# Antibody recognition of a lipoyl-binding domain-containing protein

The target was a lipoyl-binding domain-containing protein from Candidatus Buchananbacteria, possibly a single domain of it: MIGQQGNFIWAIIPRYKRKVRPAPSSGKFIPRRQLLEPVAEKDIVAELIGADEKHELISAQWTGVVLTIAPPSQMQAGQKMYTIGIPV

The starting antibody Fv, numbered sequentially along its heavy (H:) and light (L:) chains, was: VH: QVQLVQSGAEVKKPGASVKLSCKASGFTFKRSVISWVRQAPGQGLEWMGEILMALGPSNYAQKFQGRVTITADTSTSTAYMELSSLRSEDTAVYYCARLQVGQDSEGDRIYLIGLDSWGQGTLVTVSS VL: DIQMTQSPSSLSASVGDKVTITCHASQGINSYLAWYQQKPGKAPKPLIYAASNLASGVPSRFSGGGSGADYTLTISSLQPEDFATYYCQQLYSSPWTFGQGTKVEIK

Backbone model:
């Protein structure tokens, strides 16, 4: 059986669990990590700034590696902020 | 300024091993992918393998599996390539290079762009 | 493994000529292809990414095209500094194989 191949980081990282972090609230999204950056649980990954200038610091819920992270943008609650890869 | 500075030329006998170094600067080494590519005299480029710093294990071309070991020391921002059981056909210039990656516009995938920064190369000569 | 075959293996051309180098993959690679320029005694440098995007600092006389399994590198008006060997590399399926190279000589 021939496996699916493609130009993705998965060709280098064959085994991991993917964890998606959706935005807990709406606001201006400011990423504080970069692609392939290792993070530990509780590390700050991003910031959401609400309409009244309320700042919410977004902490990693898992130890792993940043596989995707949104650019600076306006976000709605539930929109994907970033994905963490956890090696298995 | 992205730089990859490689160790100096080596002369080895058949059967020996060689370990080359590649010191990085000007970018965040801990989240990089470093590739090794060799070029025999008068010949083309040959991809040997790579290491993804963040998640660990190296990926090797089948031809070199069992003879090549690619490692890194993040505290010194240095990648290494060790090639064992050397033969005369291993005489080549060995390059390290950074594999640049990108993220699609929706942030769902990481794709491979290419080798955007290369070291100066290290000549390894294997002769009796 | 995906085999990459470049054509021609070498060519001679005059300053000002249009030069086209082709790269054929043994299967479709969905435009995941890079081009490199290498001058004697030097490391390769990037020219083109994702089949058609110019790398930073690359003169606009260079362009890339193609799709599927067949790709081209074009130099619209050859300059003396373009004397070099050119390589394609597929980035679709590991191992990330290179073409055998095309040597461009200036008449």
């Amino acid at each position: 059986m021939i496996g699916q191949q493609g130009n993705f980081i998965w060709a280098i990282i064959p085994r991991y669990k993917r964890k998606v972090r959706p935005a807990p609230s709406s606001g201006k999204f400011i990423p504080r990590r970069q692609l392939l950056e290792p993070v530990a649980e509780k590390d700050i990954v991003a910031e959401l700034i609400g309409a009244d200038e309320k700042h919410e610091l977004i902490s990693a819920q898992w130890t792993g590696v940043v596989l995707t992270i949104a650019p600076p943008s306006q976000m709605q609650a539930g929109q994907k902020m970033y994905t963490i890869g956890i090696p298995v | 300024q992205v730089q990859l500075v490689q160790s100096g030329a080596e002369v080895k006998k058949p059967g020996a091993s060689v370990k080359l170094s590649c010191k990085a600067s000007g970018f965040t080494f801990k989240r990089s992918v470093i590739s090794w590519v060799r070029q025999a005299p008068g010949q083309g480029l040959e991809w040997m393998g790579e290491i993804l710093m963040a998640l660990g294990p190296s990926n090797y071309a089948q031809k070199f599996q069992g003879r090549v070991t690619i490692t890194a020391d993040t505290s010194t921002s240095t990648a290494y390539m060790e090639l064992s059981s050397l033969r005369s056909e291993d005489t080549a210039v060995y390059y390290c290079a950074r594999l640049q990656v990108g993220q699609d516009s929706e942030g769902d995938r990481i794709y491979l762009i290419g080798l955007d920064s290369w070291g100066q190369g290290t000549l390894v000569t294997v002769s009796s | 493994d995906i085999q990459m075959t470049q054509s021609p293996s070498s060519l001679s051309a005059s300053v000002g000529d249009k030069v086209t180098i082709t790269c054929h993959a043994s299967q479709g690679i969905n435009s995941y292809l890079a081009w490199y320029q290498q001058k004697p005694g030097k490391a390769p440098k990037p020219l083109i990414y994702a089949a058609s995007n110019l790398a930073s600092g690359v003169p606009s006389r260079f362009s890339g095209g193609g799709s599927g399994a067949d790709y081209t590198l074009t130099i619209s008006s050859l300059q003396p500094e373009d004397f070099a060997t050119y390589y394609c590399q597929q980035l679709y399926s590991s191992p990330w194989t290179f073409g055998q190279g095309t040597k461009v000589e200036i008449k």

Structures and outcomes alike were computed rather than measured, with each effect judged by comparing predicted interfaces.

## CDR-H2 and the target helix

With H:E50→G, predicted binding was essentially unchanged. The glutamate had rested against target I12 (target residues carry no prefix). Glycine gave up that contact while H:S58 took it up, which may explain the tolerance. The starting sequence remained the working design.

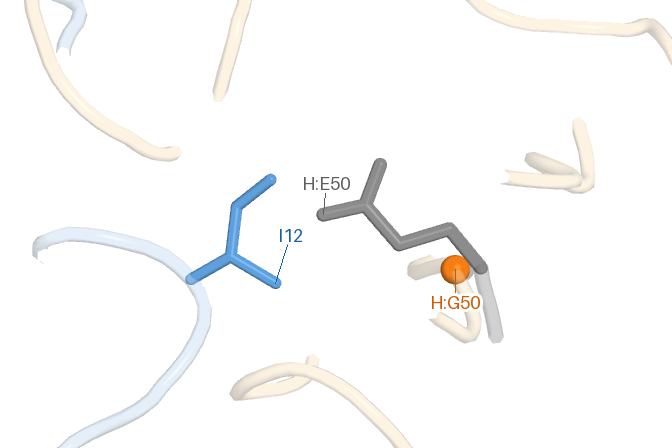
H:E50→G beside target I12, with the old side chain gray, the new one orange and target residues blue. Dashes in these pictures mark polar contacts in a single prediction; the description keeps to bonds found in a majority of the models.

## CDR-H3 and the surface around K80

H:S105→F greatly improved predicted binding. The serine in CDR-H3 had no stable partner, whereas phenylalanine lay against T68, I69, A70, K80 and M81 and hydrogen-bonded to K80 through its backbone. The ring probably covered a partly nonpolar patch that serine left empty. Salt bridges also appeared from H:K30 to E37 and from H:D108 to R18. This became the working design.

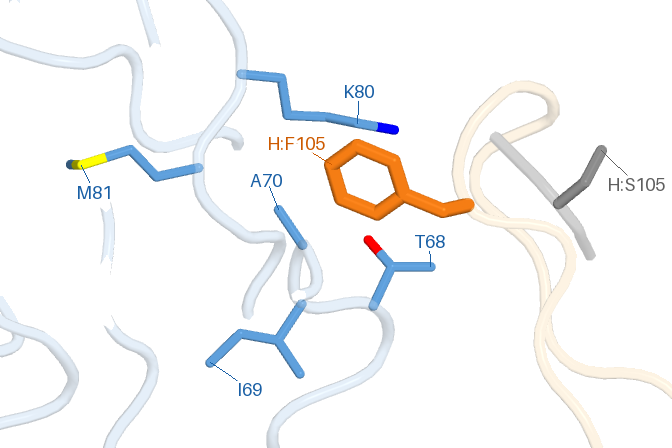
H:S105→F with T68, I69, A70, K80 and M81, the old binder overlaid on the new pose.

Together, H:L52→I, H:F105→L and H:D108→N were predicted to be very harmful. Isoleucine lost I12 and only grazed L36, while leucine left the ring's patch. Asparagine, being neutral, gave up the salt bridges to R18 and K80, and hydrogen bonds to T68 and T83 went too. Any of these losses could have contributed.

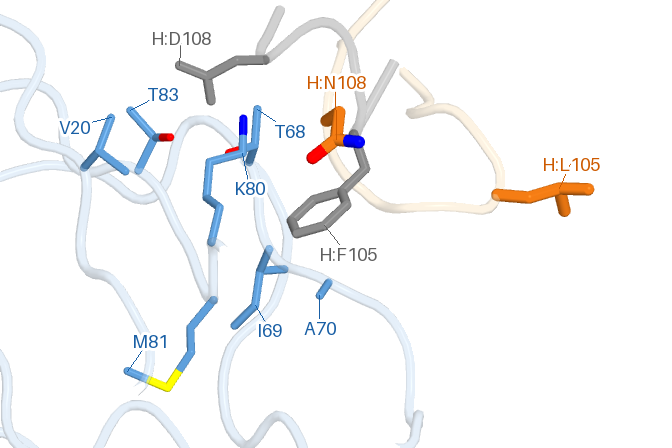
H:D108→N and H:F105→L near V20, T68–A70, K80, M81 and T83.

## CDR-H1 and the other loop contacts

Predicted affinity was much lower with H:R31→W, H:R109→M and L:W96→H. In CDR-H1, tryptophan kept arginine's contacts with Q34, L36 and E37 and added P38, but lost the hydrogen bond to the L35 backbone. Methionine reached F8, histidine lost A11, and the H:K30–E37 salt bridge disappeared. The new nonpolar contacts apparently did not make up for the losses.

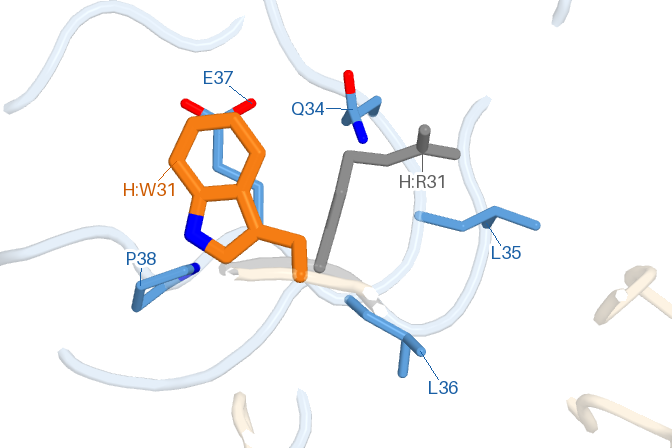
H:R31→W beside target Q34–P38.

The combination of H:R109→K, L:Y32→V and L:L91→V reduced predicted binding. Lysine stayed marginal to the interface, like the arginine before it. L:V32 gained Q5, and L:V91 lost a faint contact with G6. These small changes did not explain the decline.

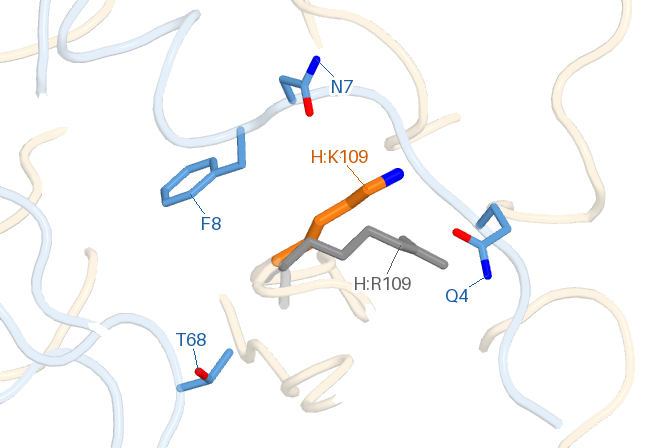
H:R109→K near Q4, N7, F8 and T68.

H:T28→L, H:R31→Y and H:Q103→L had a strongly negative predicted effect. The complex could not be modelled reliably, so the new contacts were unknown. H:T28 had no stable partner, but H:R31 and H:Q103 had hydrogen-bonded to the backbones of L35 and I69, and a leucine side chain cannot form such a bond.

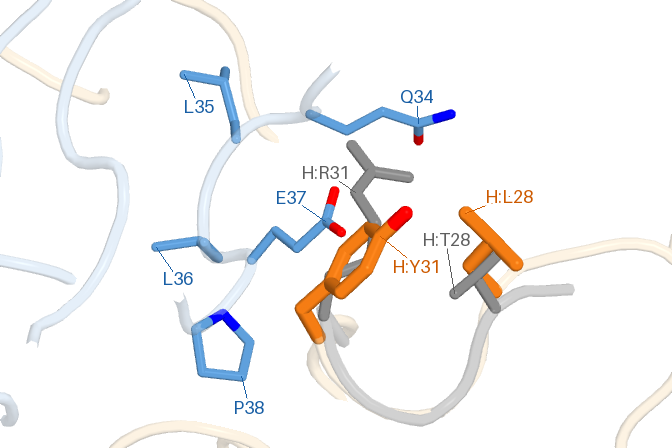
H:R31→Y and H:T28→L near target Q34–P38.

A design carrying H:R31→Y, H:F105→I and H:D108→G had lower predicted affinity. Tyrosine hydrogen-bonded to E37 instead of the L35 backbone, and H:K30 lost its salt bridge. Isoleucine only skimmed the ring's patch, while glycine removed the carboxylate paired with R18 and K80. H:E106 formed its own salt bridge to K80, apparently an incomplete replacement.

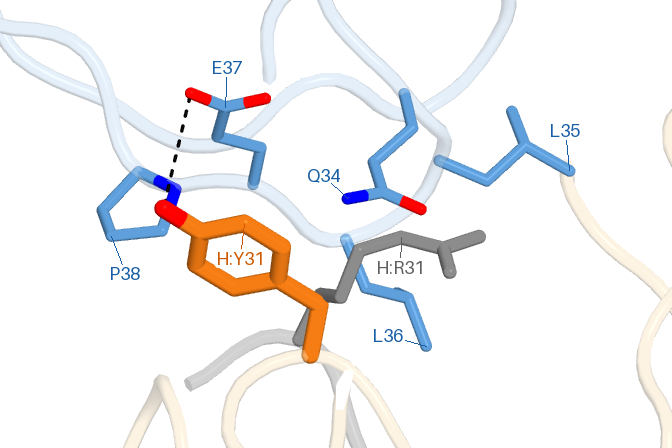
H:R31→Y beside target Q34–P38.

H:Q103→Y, H:F105→S and L:L91→A were predicted to be severely damaging, and no dependable binding geometry emerged. The design reversed the earlier gain at H:105 and replaced the glutamine that bonded to I69, both plausible causes. L:L91 had only brushed G6.

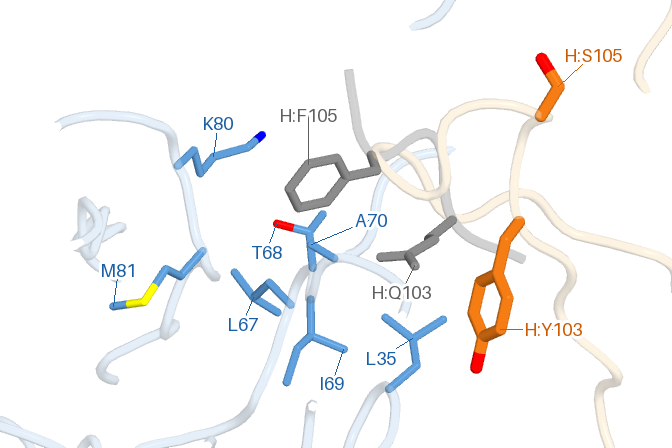
H:F105→S and H:Q103→Y overlaid on the earlier pose, with L35, L67–A70, K80 and M81.

Predicted binding also fell sharply with H:F105→L, H:Y111→F and H:L112→E, again leaving the pose uncertain. H:Y111 and H:L112 had made only slight contact with N7. Losing the H:105 ring or placing a charge at H:112 might have been responsible.

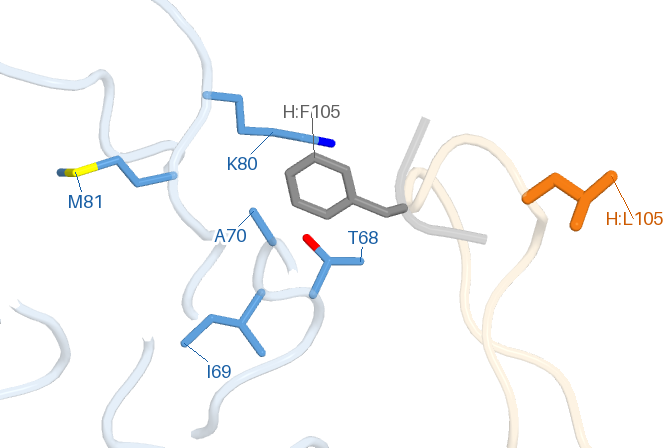
H:F105→L overlaid on the earlier pose, with T68–A70, K80 and M81.

On its own, H:F105→Y was predicted to be harmless. Tyrosine no longer lay against T68 or M81, but kept I69, A70 and the bond from its own backbone to K80, and added a hydrogen bond to the K80 backbone. Either ring thus seemed to suit the patch. The working design kept phenylalanine.

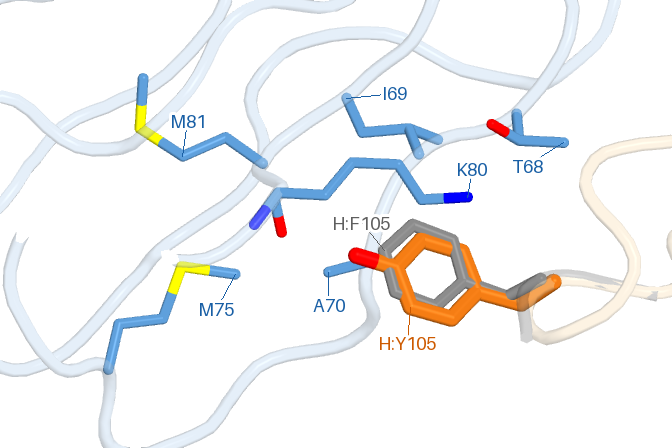
H:F105→Y with T68–A70, M75, K80 and M81.

When H:F105→Y came with H:L112→V and H:I113→L, predicted binding was reduced. Tyrosine behaved as before, pointing to the other substitutions as the likely cost. H:V112 met F8, H:L113 stayed clear of the target, and H:L55 lost P87. An indirect effect on CDR-H3 shape was possible, though the contacts did not establish it.

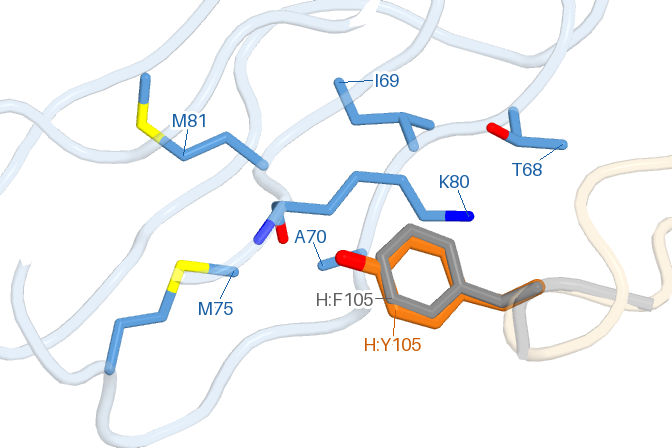
H:F105→Y in the combined design, with T68–A70, M75, K80 and M81.

H:R31→F, H:D108→N and L:Y32→R were predicted to be tolerated, but were not adopted. Phenylalanine gained P38 while losing L36 and the L35 hydrogen bond, and H:K30 again lost E37. Asparagine hydrogen-bonded to K80 and T83 and touched V20, while L:R32 grazed F8. In this setting, neither the arginine at H:31 nor the charge at H:108 appeared indispensable.

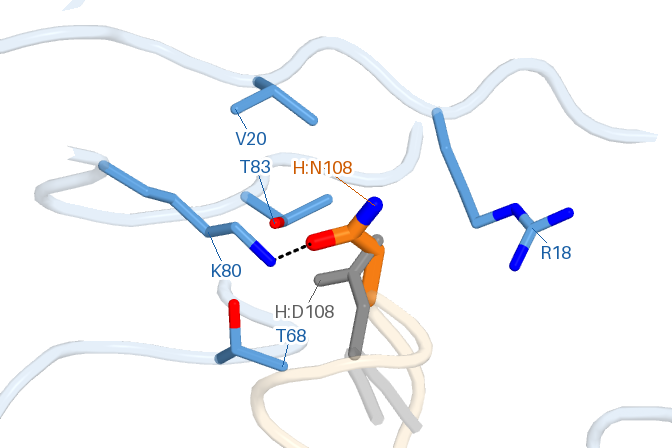
H:D108→N among R18, V20, T68, K80 and T83.

The predicted effect of H:R31→L, H:F105→L and H:R109→L was strongly negative, with no trustworthy model of the complex. The design removed the H:105 ring and the arginine bonded to L35 at once, along with H:R109, which had only brushed T68. Their separate costs could not be resolved.

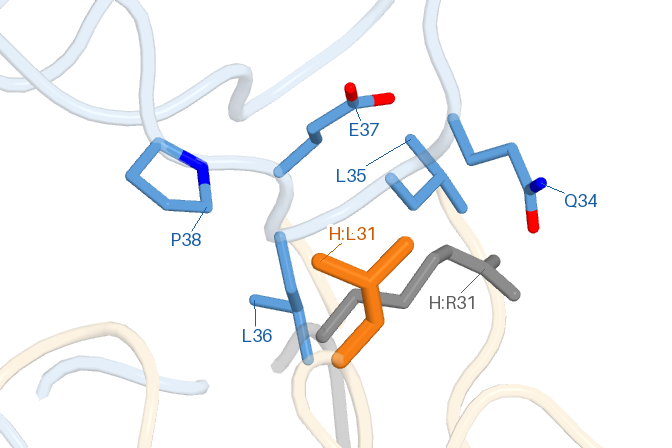
H:R31→L near target Q34–P38.

## The target's N-terminal segment and its neighbors

H:S58→T, H:I110→P and L:Y92→L were predicted to be advantageous and were carried into the working design. Threonine made light contact with I12. Proline kept L36 and L67 and exchanged L35 for I9, possibly stiffening CDR-H3 against this hydrophobic surface. L:L92 traded G3 for Q5 and retained the backbone hydrogen bond with G6. R18 bonded to the H:G107 backbone instead of pairing with H:D108. No single substitution could be credited.

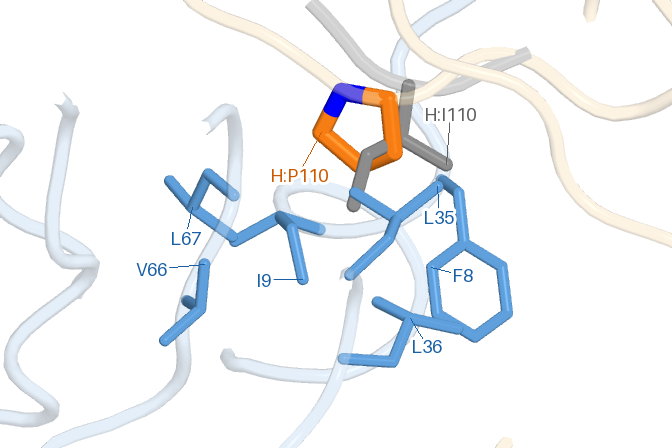
H:I110→P with F8, I9, L35, L36, V66 and L67.

Predicted affinity was lower after H:L52→M, H:F105→D and L:L92→S. The pose shifted, and methionine kept I12 but exchanged F8 and L36 for I13 and V65. Aspartate found no stable partner despite the positive K80, suggesting that charge could not replace the ring's broad surface. Serine lost the G6 backbone bond.

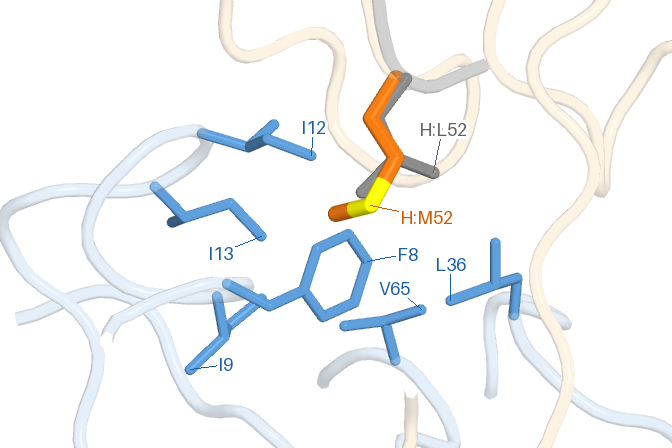
H:L52→M among F8, I9, I12, I13, L36 and V65.

H:I113→L, L:Y32→F and L:L92→Y left predicted binding about the same, and the working design stood. Neither H:113 nor L:32 held the target before or after. The restored tyrosine lay against G6 without leucine's backbone bond. H:L55 gained Y16 as H:V33 and H:L52 lost F8, perhaps an even trade.

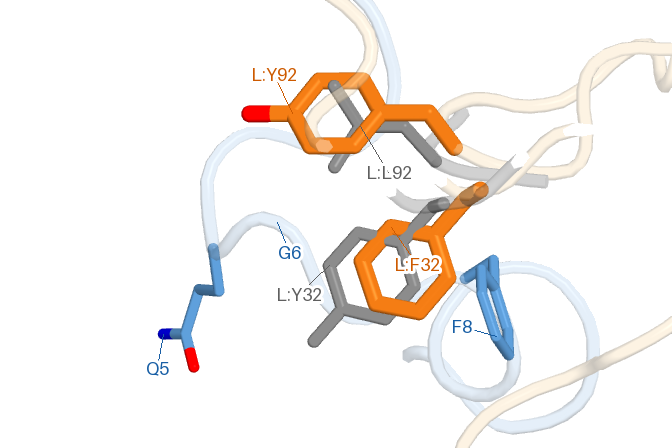
L:L92→Y and L:Y32→F near Q5, G6 and F8.

H:L52→W, H:V101→L and H:R109→D were predicted to be highly damaging. Aspartate turned a like-charge encounter with R18 into a salt bridge, and H:L101 kept L36. However, tryptophan exchanged F8 for I9, the pose moved, and the H:K30–E37 salt bridge broke. Added bulk near L36 may have outweighed the better charge pairing.

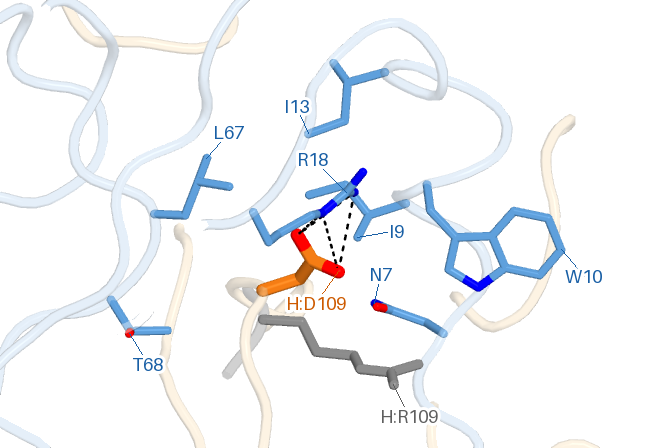
H:R109→D with N7, I9, W10, I13, R18, L67 and T68.

With H:P57→S, H:L99→N and L:Y32→F, predicted binding was improved, and all were kept. In CDR-H2, serine retained I12 and released I13, which H:L55 picked up. H:99 made no stable target contact as either residue. L:F32 now lay against Q5 and G6, while H:P110 gained F8 and H:V101 gained L35. The loops may have settled more favorably, but L:Y32→F had also appeared in a neutral design, and the source of the gain remained unclear.

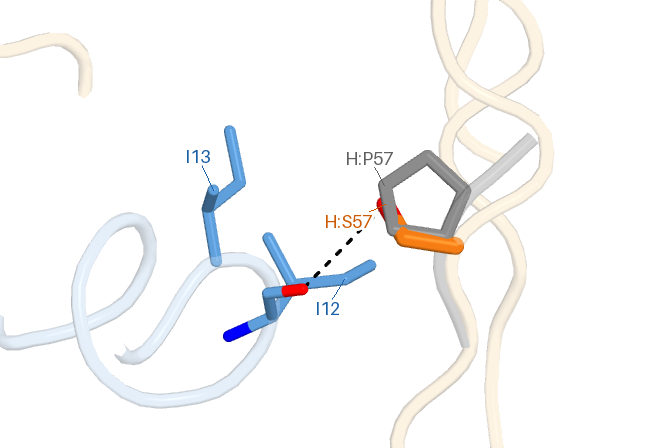
H:P57→S beside I12 and I13.

## The interface as a whole

That working design was the best overall, with a confidently modelled interface and much higher predicted affinity than the start. It carried H:P57→S, H:S58→T, H:L99→N, H:S105→F, H:I110→P, L:Y32→F and L:Y92→L.

Its sequence was: VH: QVQLVQSGAEVKKPGASVKLSCKASGFTFKRSVISWVRQAPGQGLEWMGEILMALGSTNYAQKFQGRVTITADTSTSTAYMELSSLRSEDTAVYYCARNQVGQDFEGDRPYLIGLDSWGQGTLVTVSS VL: DIQMTQSPSSLSASVGDKVTITCHASQGINSFLAWYQQKPGKAPKPLIYAASNLASGVPSRFSGGGSGADYTLTISSLQPEDFATYYCQQLLSSPWTFGQGTKVEIK

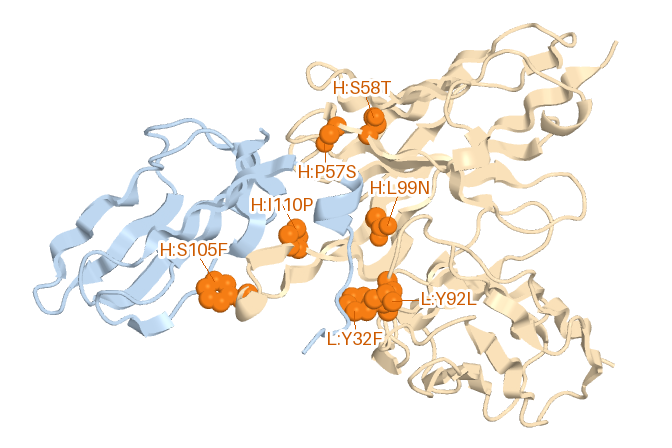
The final complex, with the target pale blue, the binder pale orange and side chains differing from the start as orange spheres.

Above all, the predictions favored an aromatic ring, phenylalanine or tyrosine, at H:105 against I69, A70 and K80. This was the only gain traced to a single substitution, and every design with a nonaromatic replacement fared worse, although each carried other changes.

Around that ring, the favored designs kept H:Q103 bonded to the I69 backbone and a polar H:108 facing K80 and T83. H:R31 and H:K30 supplied polar contacts along Q34–E37, though a design with phenylalanine at H:31 was tolerated. Moderately sized nonpolar residues, H:L52, H:L55, H:V101 and H:P110, covered the hydrophobic surface formed by F8, I9, I12, I13, L35, L36 and L67. The light chain met Q4–F8 through L:F32, L:W96 and hydrogen bonds to Q4 and N7.

The predictions argued against giving up the H:105 ring and, less directly, against replacing H:Q103 or H:L52. They also disfavored gaining a salt bridge at the expense of the surrounding fit.